# An antibody Fv against ribosomal protein bS16

The surface our antibody covers combines a helix, neighbouring strands and lysine-bearing loops. It belongs to small ribosomal subunit protein bS16 of Magnetococcus marinus. Every structure and binding outcome here is computed, not measured.

Our target: MAVCIRLARGGKKKKPVYSVVVADKRMARDGRFLEKLGQYIPMKEGGTFAINQERYAHWISQGAKPSETVGKLVAKQQNAAEA

Our starting Fv: VH: EVQLVESGGGLVQPGGSLRLSCAASGFTFSDYDMNWVRQAPGKGLEWVGEIENKANSYTTHYAESVKGRFTISRDDSKNSLYLQMNSLKTEDTAVYYCAREAVREDEDYGRKLGFDPWGQGTTVTVSS VL: DIVMTQTPLSLSVTPGQPASISCKSSQSLLFIVDVYRLNWVLQKPGQSPQRLIYEASNRASGVPDRFSGSGSGTDFTLKISRVEAEDVGVYYCMQNWDNPTFGQGTKLEIK

Here is the predicted structure of the unmutated complex.
Amino acid sequence: MAVCIRLARGGKKKKPVYSVVVADKRMARDGRFLEKLGQYIPMKEGGTFAINQERYAHWISQGAKPSETVGKLVAKQQNAAEA
Amino acid sequence: EVQLVESGGGLVQPGGSLRLSCAASGFTFSDYDMNWVRQAPGKGLEWVGEIENKANSYTTHYAESVKGRFTISRDDSKNSLYLQMNSLKTEDTAVYYCAREAVREDEDYGRKLGFDPWGQGTTVTVSS
Amino acid sequence: DIVMTQTPLSLSVTPGQPASISCKSSQSLLFIVDVYRLNWVLQKPGQSPQRLIYEASNRASGVPDRFSGSGSGTDFTLKISRVEAEDVGVYYCMQNWDNPTFGQGTKLEIK
Repeated sequence: MAVCIRLARGGKKKKPVYSVVVADKRMARDGRFLEKLGQYIPMKEGGTFAINQERYAHWISQGAKPSETVGKLVAKQQNAAEA
Repeated sequence: EVQLVESGGGLVQPGGSLRLSCAASGFTFSDYDMNWVRQAPGKGLEWVGEIENKANSYTTHYAESVKGRFTISRDDSKNSLYLQMNSLKTEDTAVYYCAREAVREDEDYGRKLGFDPWGQGTTVTVSS
Repeated sequence: DIVMTQTPLSLSVTPGQPASISCKSSQSLLFIVDVYRLNWVLQKPGQSPQRLIYEASNRASGVPDRFSGSGSGTDFTLKISRVEAEDVGVYYCMQNWDNPTFGQGTKLEIK
């Protein structure tokens, strides 16, 4: 129950770059995480999202809970690939 | 319940100085970024500057029109925000508002929900 | 700085009729998936500004549902479905993506 997949902020104030990270819910307060799965850059060309699909699926299979935002990003990427 | 009250406005000559205060209540002041916004007579709103919260080391940012002349500071132990205005010009004549940047923690990021609340304003007149 | 441009700058509306205000930004206000750092602020005569809409489309607490915000990217709209007398005032769009900036304001009057 304590493992989630969420964004962690980096980059500059005007050009944020988010890491997609696996973290224990307690670790989220400290900014530490277990694994980086990818990145999201909202300002690059309408938003650039990249994620290691194999590692994402692995953590999902282990019961990790994606945040609403991560879920939307993954779903949006999957829909675009199917088109 | 959440309240901001500005004070310290008045009449000052060009080139003079004035210090504005904003008293905050009803929330944990040290958790919030704070802003100054002004409104010249008959004109629109103009952002003056901000001071970030304690977690972001009280970093300040200013509009170009005031950079180098105005200094924003805060005293979290007194729940107070300040605006030190030096080298005042007639175009600095305005009602000055303090405003809190409302936020909500999301598990992914801190969400910025606009300015809420605003104070009632204090009037600064820069005139010979 | 991000320039915010409002149109129209003045509206005169018969009570009960709709009103629409446009706000355009000099760059995208997209922050994260579908979240835009665009706000609407109302200043009623003789009063301090008050928050109306945040994140382009979310109504602040106590704001009637006749107010709605929409838009994406650089183009945003505030709509009032049926204008009432208490809606008189000046409406500003404001971006808080970067150092905040305001539009010029739109004065709404009842005719």

Numbering runs sequentially along each chain. We build each mutant on the best design so far, the incumbent, and compare the two.

## Heavy-chain p.Lys112Tyr

With heavy-chain p.Lys112Tyr, the design ranks far better. This CDR-H3 lysine has no lasting partner, whereas tyrosine rests against target Lys13. Heavy-chain Asp33 and Glu101 also engage Lys13, and heavy-chain Asn56 hydrogen-bonds to target Arg9. Removing a positive charge plausibly lets Lys13 settle among the antibody's acids. We keep the change.

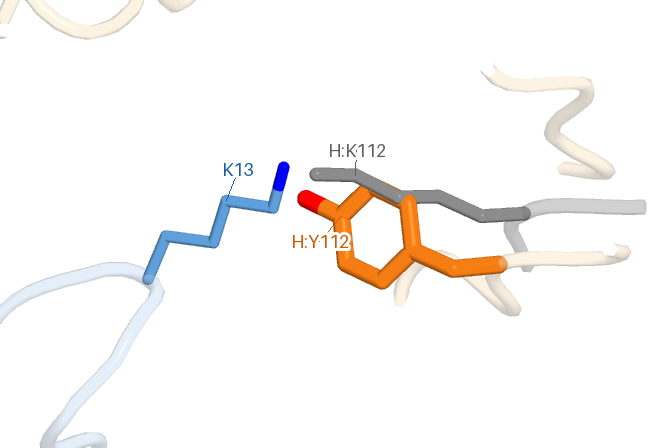
Heavy-chain p.Lys112Tyr beside target Lys13, with the old side chain gray, the new orange and the target blue. Only one of the repeated predictions is pictured each time, with dashes for its possible hydrogen bonds; some don't hold up in repeat predictions, and the text doesn't count them.

## Heavy-chain p.Ala102Leu

Heavy-chain p.Ala102Leu ranks about the same. Neither side chain engages the target from this CDR-H3 position, and heavy-chain Glu107 slips off target Ser67. The incumbent stays.

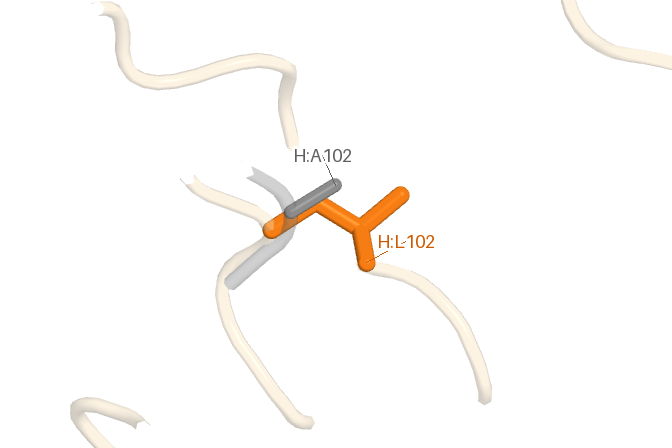
Heavy-chain p.Ala102Leu, with no target residue near enough to draw.

## Heavy-chain p.Asn56Asp, light-chain p.Val35Asp/p.Trp97Arg

Combining heavy-chain p.Asn56Asp with light-chain p.Val35Asp/p.Trp97Arg gives a mutant predicted to bind more tightly. In CDR-H2, aspartate turns the hydrogen bond with target Arg9 into a salt bridge. In CDR-L3, arginine trades tryptophan's packing against target Met43 for a hydrogen bond to the Pro42 backbone. Light-chain position 35 remains unengaged, while light-chain Ile32 gains target Tyr18 and light-chain Asn99 gains target Lys14. We cannot divide the credit, and all three changes go forward.

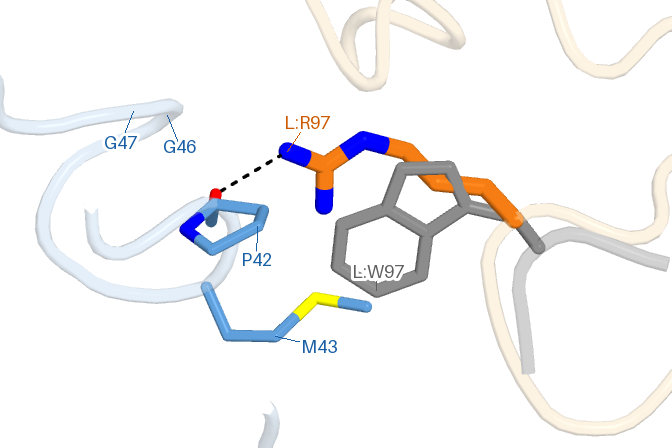
Light-chain p.Trp97Arg near target Pro42 and Met43.

## Heavy-chain p.Asp33Tyr, light-chain p.Leu30Tyr

Heavy-chain p.Asp33Tyr with light-chain p.Leu30Tyr ranks slightly worse, so we drop both. The CDR-H1 tyrosine still touches target Lys13 but cannot form aspartate's salt bridge, and the light-chain tyrosine only grazes the surface. Light-chain Asp34 also loses its bridge to target Lys72. The lost charge pairing may outweigh new CDR-H3 bonds to target Arg29.

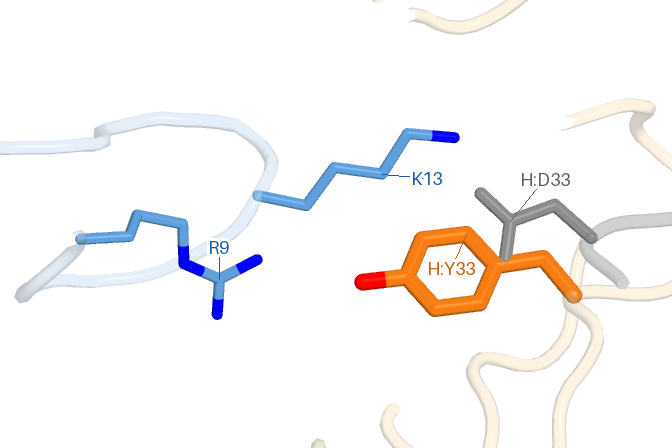
Heavy-chain p.Asp33Tyr with target Arg9 and Lys13.

## Heavy-chain p.Glu52Tyr

Heavy-chain p.Glu52Tyr leaves predicted binding essentially unchanged. Either CDR-H2 side chain lies against target Lys13. Heavy-chain Asp33 and Glu50 release that lysine, while heavy-chain Asp56 reaches it and CDR-H3 finds target Arg29, perhaps an even trade. We retain the incumbent.

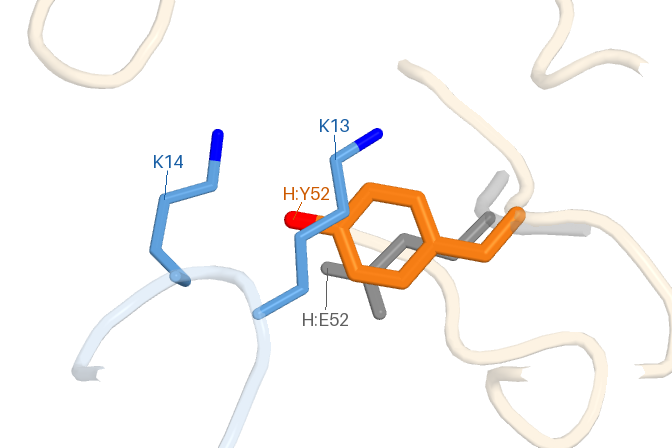
Heavy-chain p.Glu52Tyr beside target Lys13 and Lys14.

## Heavy-chain p.Asp31Ser/p.Glu101Leu, light-chain p.Val33Ile

The mutant carrying heavy-chain p.Asp31Ser/p.Glu101Leu and light-chain p.Val33Ile is predicted to bind more weakly and is set aside. Leucine forfeits a CDR-H3 salt bridge to target Lys13, and heavy-chain Glu50 loses its own. Heavy-chain position 31 stays unengaged, and isoleucine covers target Lys72 and Leu73 as valine does. The lost acid is our likeliest suspect, though it is not isolated.

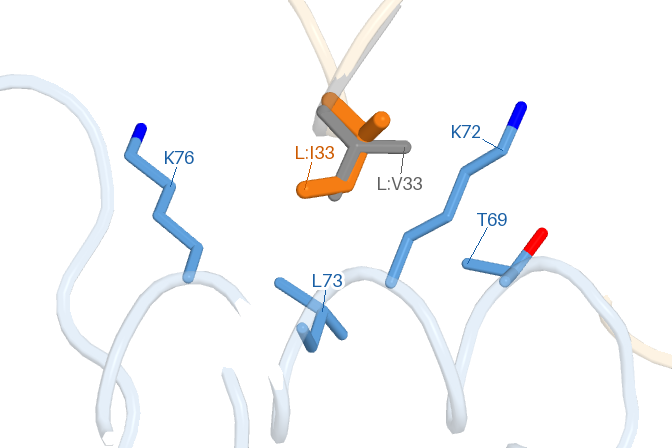
Light-chain p.Val33Ile near target Lys72 and Leu73.

## Heavy-chain p.Asp31Ser/p.Glu105Lys

Heavy-chain p.Asp31Ser/p.Glu105Lys ranks slightly better and becomes the incumbent. These CDR-H1 and CDR-H3 positions have no persistent partner before or after, so contacts do not explain the gain.

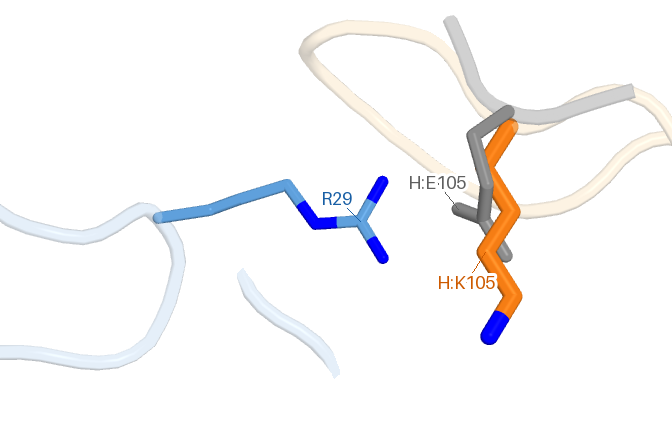
Heavy-chain p.Glu105Lys with target Arg29.

## Heavy-chain p.Glu107Leu/p.Asp108Leu

With heavy-chain p.Glu107Leu/p.Asp108Leu, the design ranks worse. In the incumbent's CDR-H3, Glu107 leans on target Ser67, while Asp108 hydrogen-bonds to target Ser67, Thr69 and the Leu7 backbone. The leucines instead meet target Arg6 and Ala8. Their side chains cannot accept hydrogen bonds, which probably matters even though heavy-chain Asp106 picks up target Thr69. We keep the acids.

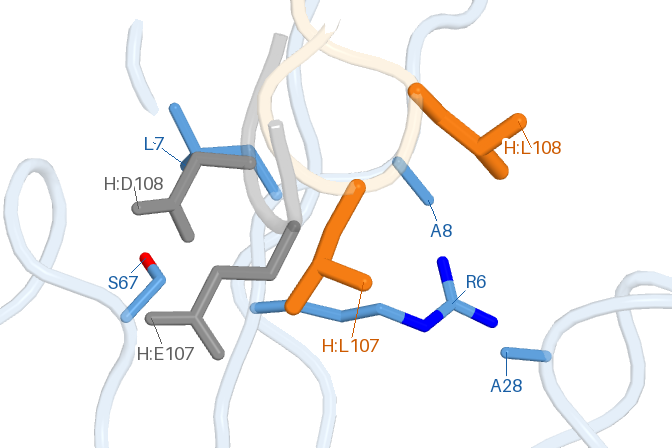
Heavy-chain p.Glu107Leu/p.Asp108Leu near target Arg6, Leu7, Ala8 and Ser67, with the old binder overlaid on the new pose.

## Heavy-chain p.Glu52Leu, light-chain p.Arg97Gly

Pairing heavy-chain p.Glu52Leu with light-chain p.Arg97Gly weakens predicted binding, and neither is kept. Leucine preserves packing against target Lys13, but glycine loses the bond to the target's Pro42 backbone. Bonds from other residues to target Lys13, Lys14 and Lys72 disappear too. Glycine may loosen CDR-L3, though leucine could share the blame.

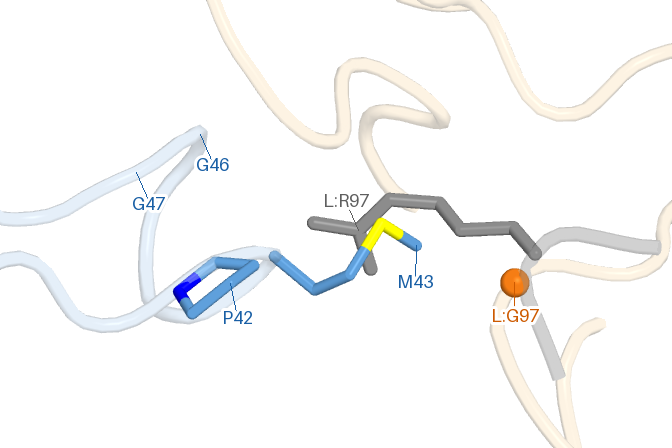
Light-chain p.Arg97Gly near target Pro42 and Met43.

## Heavy-chain p.Glu107Val/p.Tyr112Glu, light-chain p.Arg97Tyr

Heavy-chain p.Glu107Val/p.Tyr112Glu plus light-chain p.Arg97Tyr ranks roughly level with the incumbent, which stays. Valine merely brushes target Ser67, as the new glutamate does target Lys13. The light-chain tyrosine keeps the bond to target Pro42 and adds packing against Met43, possibly compensating. Tolerating glutamate at heavy-chain 112 fits the idea that removing lysine there matters.

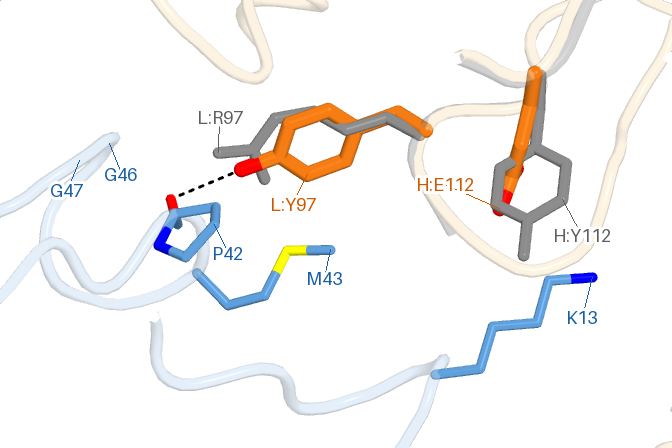
Light-chain p.Arg97Tyr and heavy-chain p.Tyr112Glu with target Lys13, Pro42 and Met43.

## Heavy-chain p.Glu52Gln

Heavy-chain p.Glu52Gln hardly moves the ranking and is not adopted. Glutamine sits against target Lys13 as glutamate does, suggesting that this charge is dispensable. Heavy-chain His61 leaves target Lys14, and heavy-chain Asp108 loses its bond to target Leu7, without evident cost.

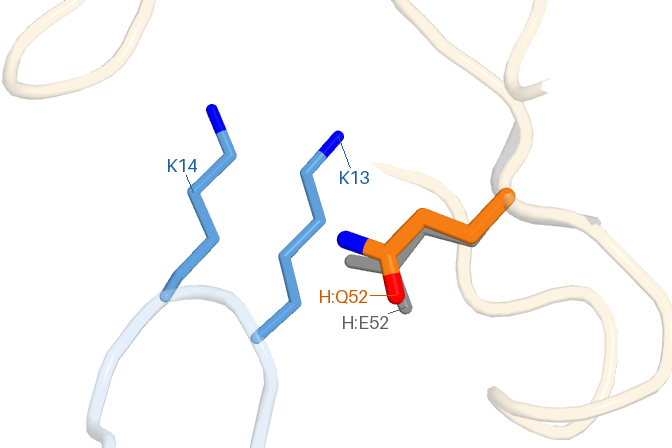
Heavy-chain p.Glu52Gln beside target Lys13 and Lys14.

## Light-chain p.Phe31Arg

Light-chain p.Phe31Arg is predicted to bind far more weakly. The CDR-L1 phenylalanine nestles among target Pro16, Tyr18, Pro42 and Met43. Arginine retains the prolines and a backbone hydrogen bond to target Tyr40, but gives up Tyr18 and Met43. Elsewhere, bonds to target Leu7 and Lys14 give way to others with Arg29 and Glu68. This hydrophobic patch apparently prefers a ring to a charge, and phenylalanine stays.

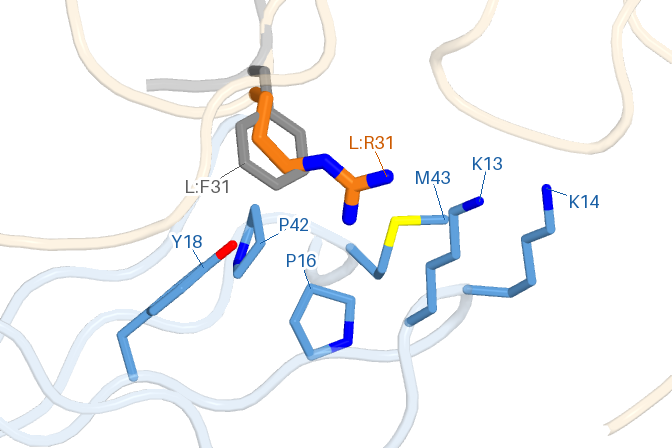
Light-chain p.Phe31Arg among target Pro16, Tyr18, Pro42 and Met43.

## Heavy-chain p.Lys105Pro, light-chain p.Asn99Asp

Heavy-chain p.Lys105Pro with light-chain p.Asn99Asp ranks about the same. Proline, like lysine, finds no steady partner, while the CDR-L3 aspartate converts a hydrogen bond with target Lys14 into a salt bridge. A bond to target Lys76 also appears, but losses at target Leu7 and Pro16 may offset these gains. The incumbent holds.

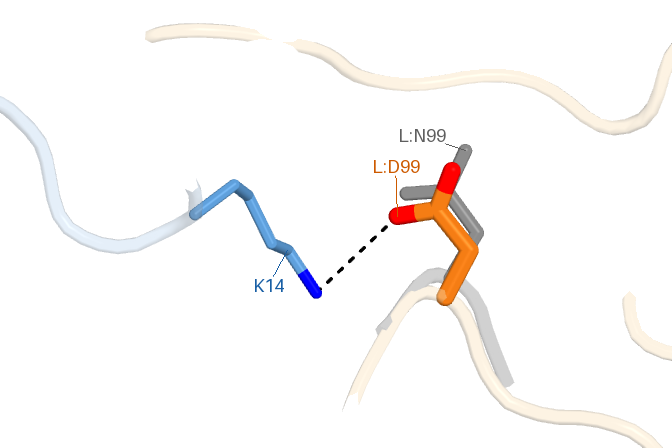
Light-chain p.Asn99Asp beside target Lys14.

## Heavy-chain p.Tyr109His/p.Tyr112Trp

Heavy-chain p.Tyr109His/p.Tyr112Trp ranks worse, so both CDR-H3 tyrosines remain. Histidine keeps the packing against target Tyr18 and adds hydrogen bonds to it and Thr69, while tryptophan still meets target Lys13. However, heavy-chain Glu107 approaches target Glu68. That repulsion might contribute, but the contacts offer no clear explanation.

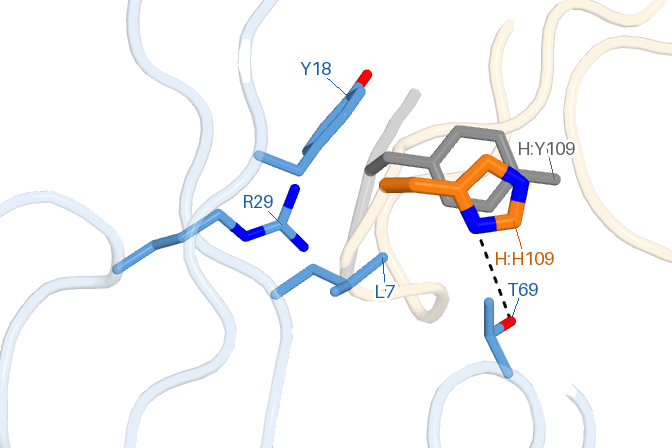
Heavy-chain p.Tyr109His near target Tyr18 and Thr69.

## Heavy-chain p.Leu113Gln, light-chain p.Tyr36Glu

For heavy-chain p.Leu113Gln with light-chain p.Tyr36Glu, predicted binding is much the same. Neither position engages the target before or after. Heavy-chain Asp108 gains a backbone bond to target Arg29, while light-chain Asp34 nears the like-charged target Glu68. We keep the incumbent.

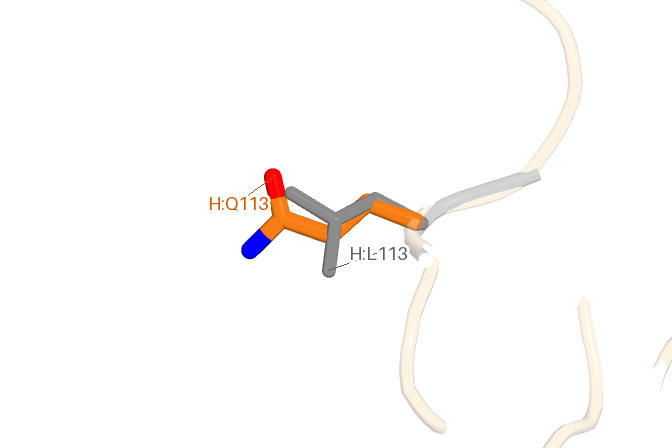
Heavy-chain p.Leu113Gln, with no target residue near enough to draw.

## What this target wants

Our best design ranks far better than the start. It carries heavy-chain p.Asp31Ser/p.Asn56Asp/p.Glu105Lys/p.Lys112Tyr and light-chain p.Val35Asp/p.Trp97Arg.

Its sequence: VH: EVQLVESGGGLVQPGGSLRLSCAASGFTFSSYDMNWVRQAPGKGLEWVGEIENKADSYTTHYAESVKGRFTISRDDSKNSLYLQMNSLKTEDTAVYYCAREAVRKDEDYGRYLGFDPWGQGTTVTVSS VL: DIVMTQTPLSLSVTPGQPASISCKSSQSLLFIVDDYRLNWVLQKPGQSPQRLIYEASNRASGVPDRFSGSGSGTDFTLKISRVEAEDVGVYYCMQNRDNPTFGQGTKLEIK

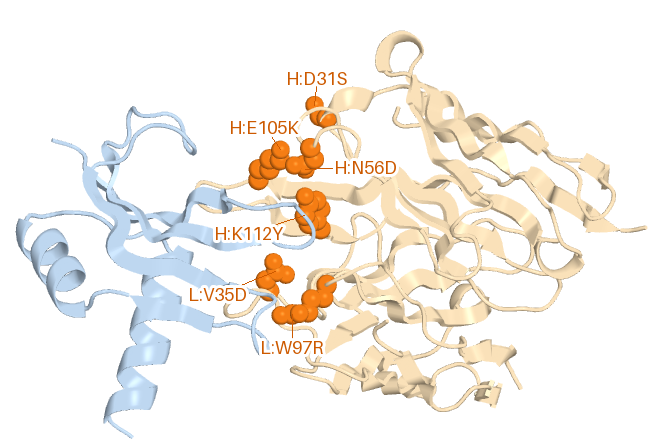
The final complex, with the target pale blue, the binder pale orange and side chains differing from the start as orange spheres.

The predictions favor acids facing the target's basic residues: heavy-chain Asp33, Glu50 and Glu101 around target Lys13, with heavy-chain Tyr112 alongside, and heavy-chain Asp56 opposite target Arg9. They also favor a hydrogen-bond acceptor, heavy-chain Asp108, at target Ser67 and Thr69.

On the light chain, they favor aromatic Phe31 in the hydrophobic patch and arginine or tyrosine at 97 reaching target Pro42. Nonpolar light-chain Ile32 and Val33 cover the target helix, where light-chain Asp34 pairs with target Lys72.

The clearest things to avoid are arginine at light-chain 31 and lysine at heavy-chain 112. With less certainty, because the changes come in groups, the predictions also discourage hydrophobic replacements at heavy-chain 33, 101 and 108, glycine at light-chain 97, and heavy-chain His109 combined with Trp112.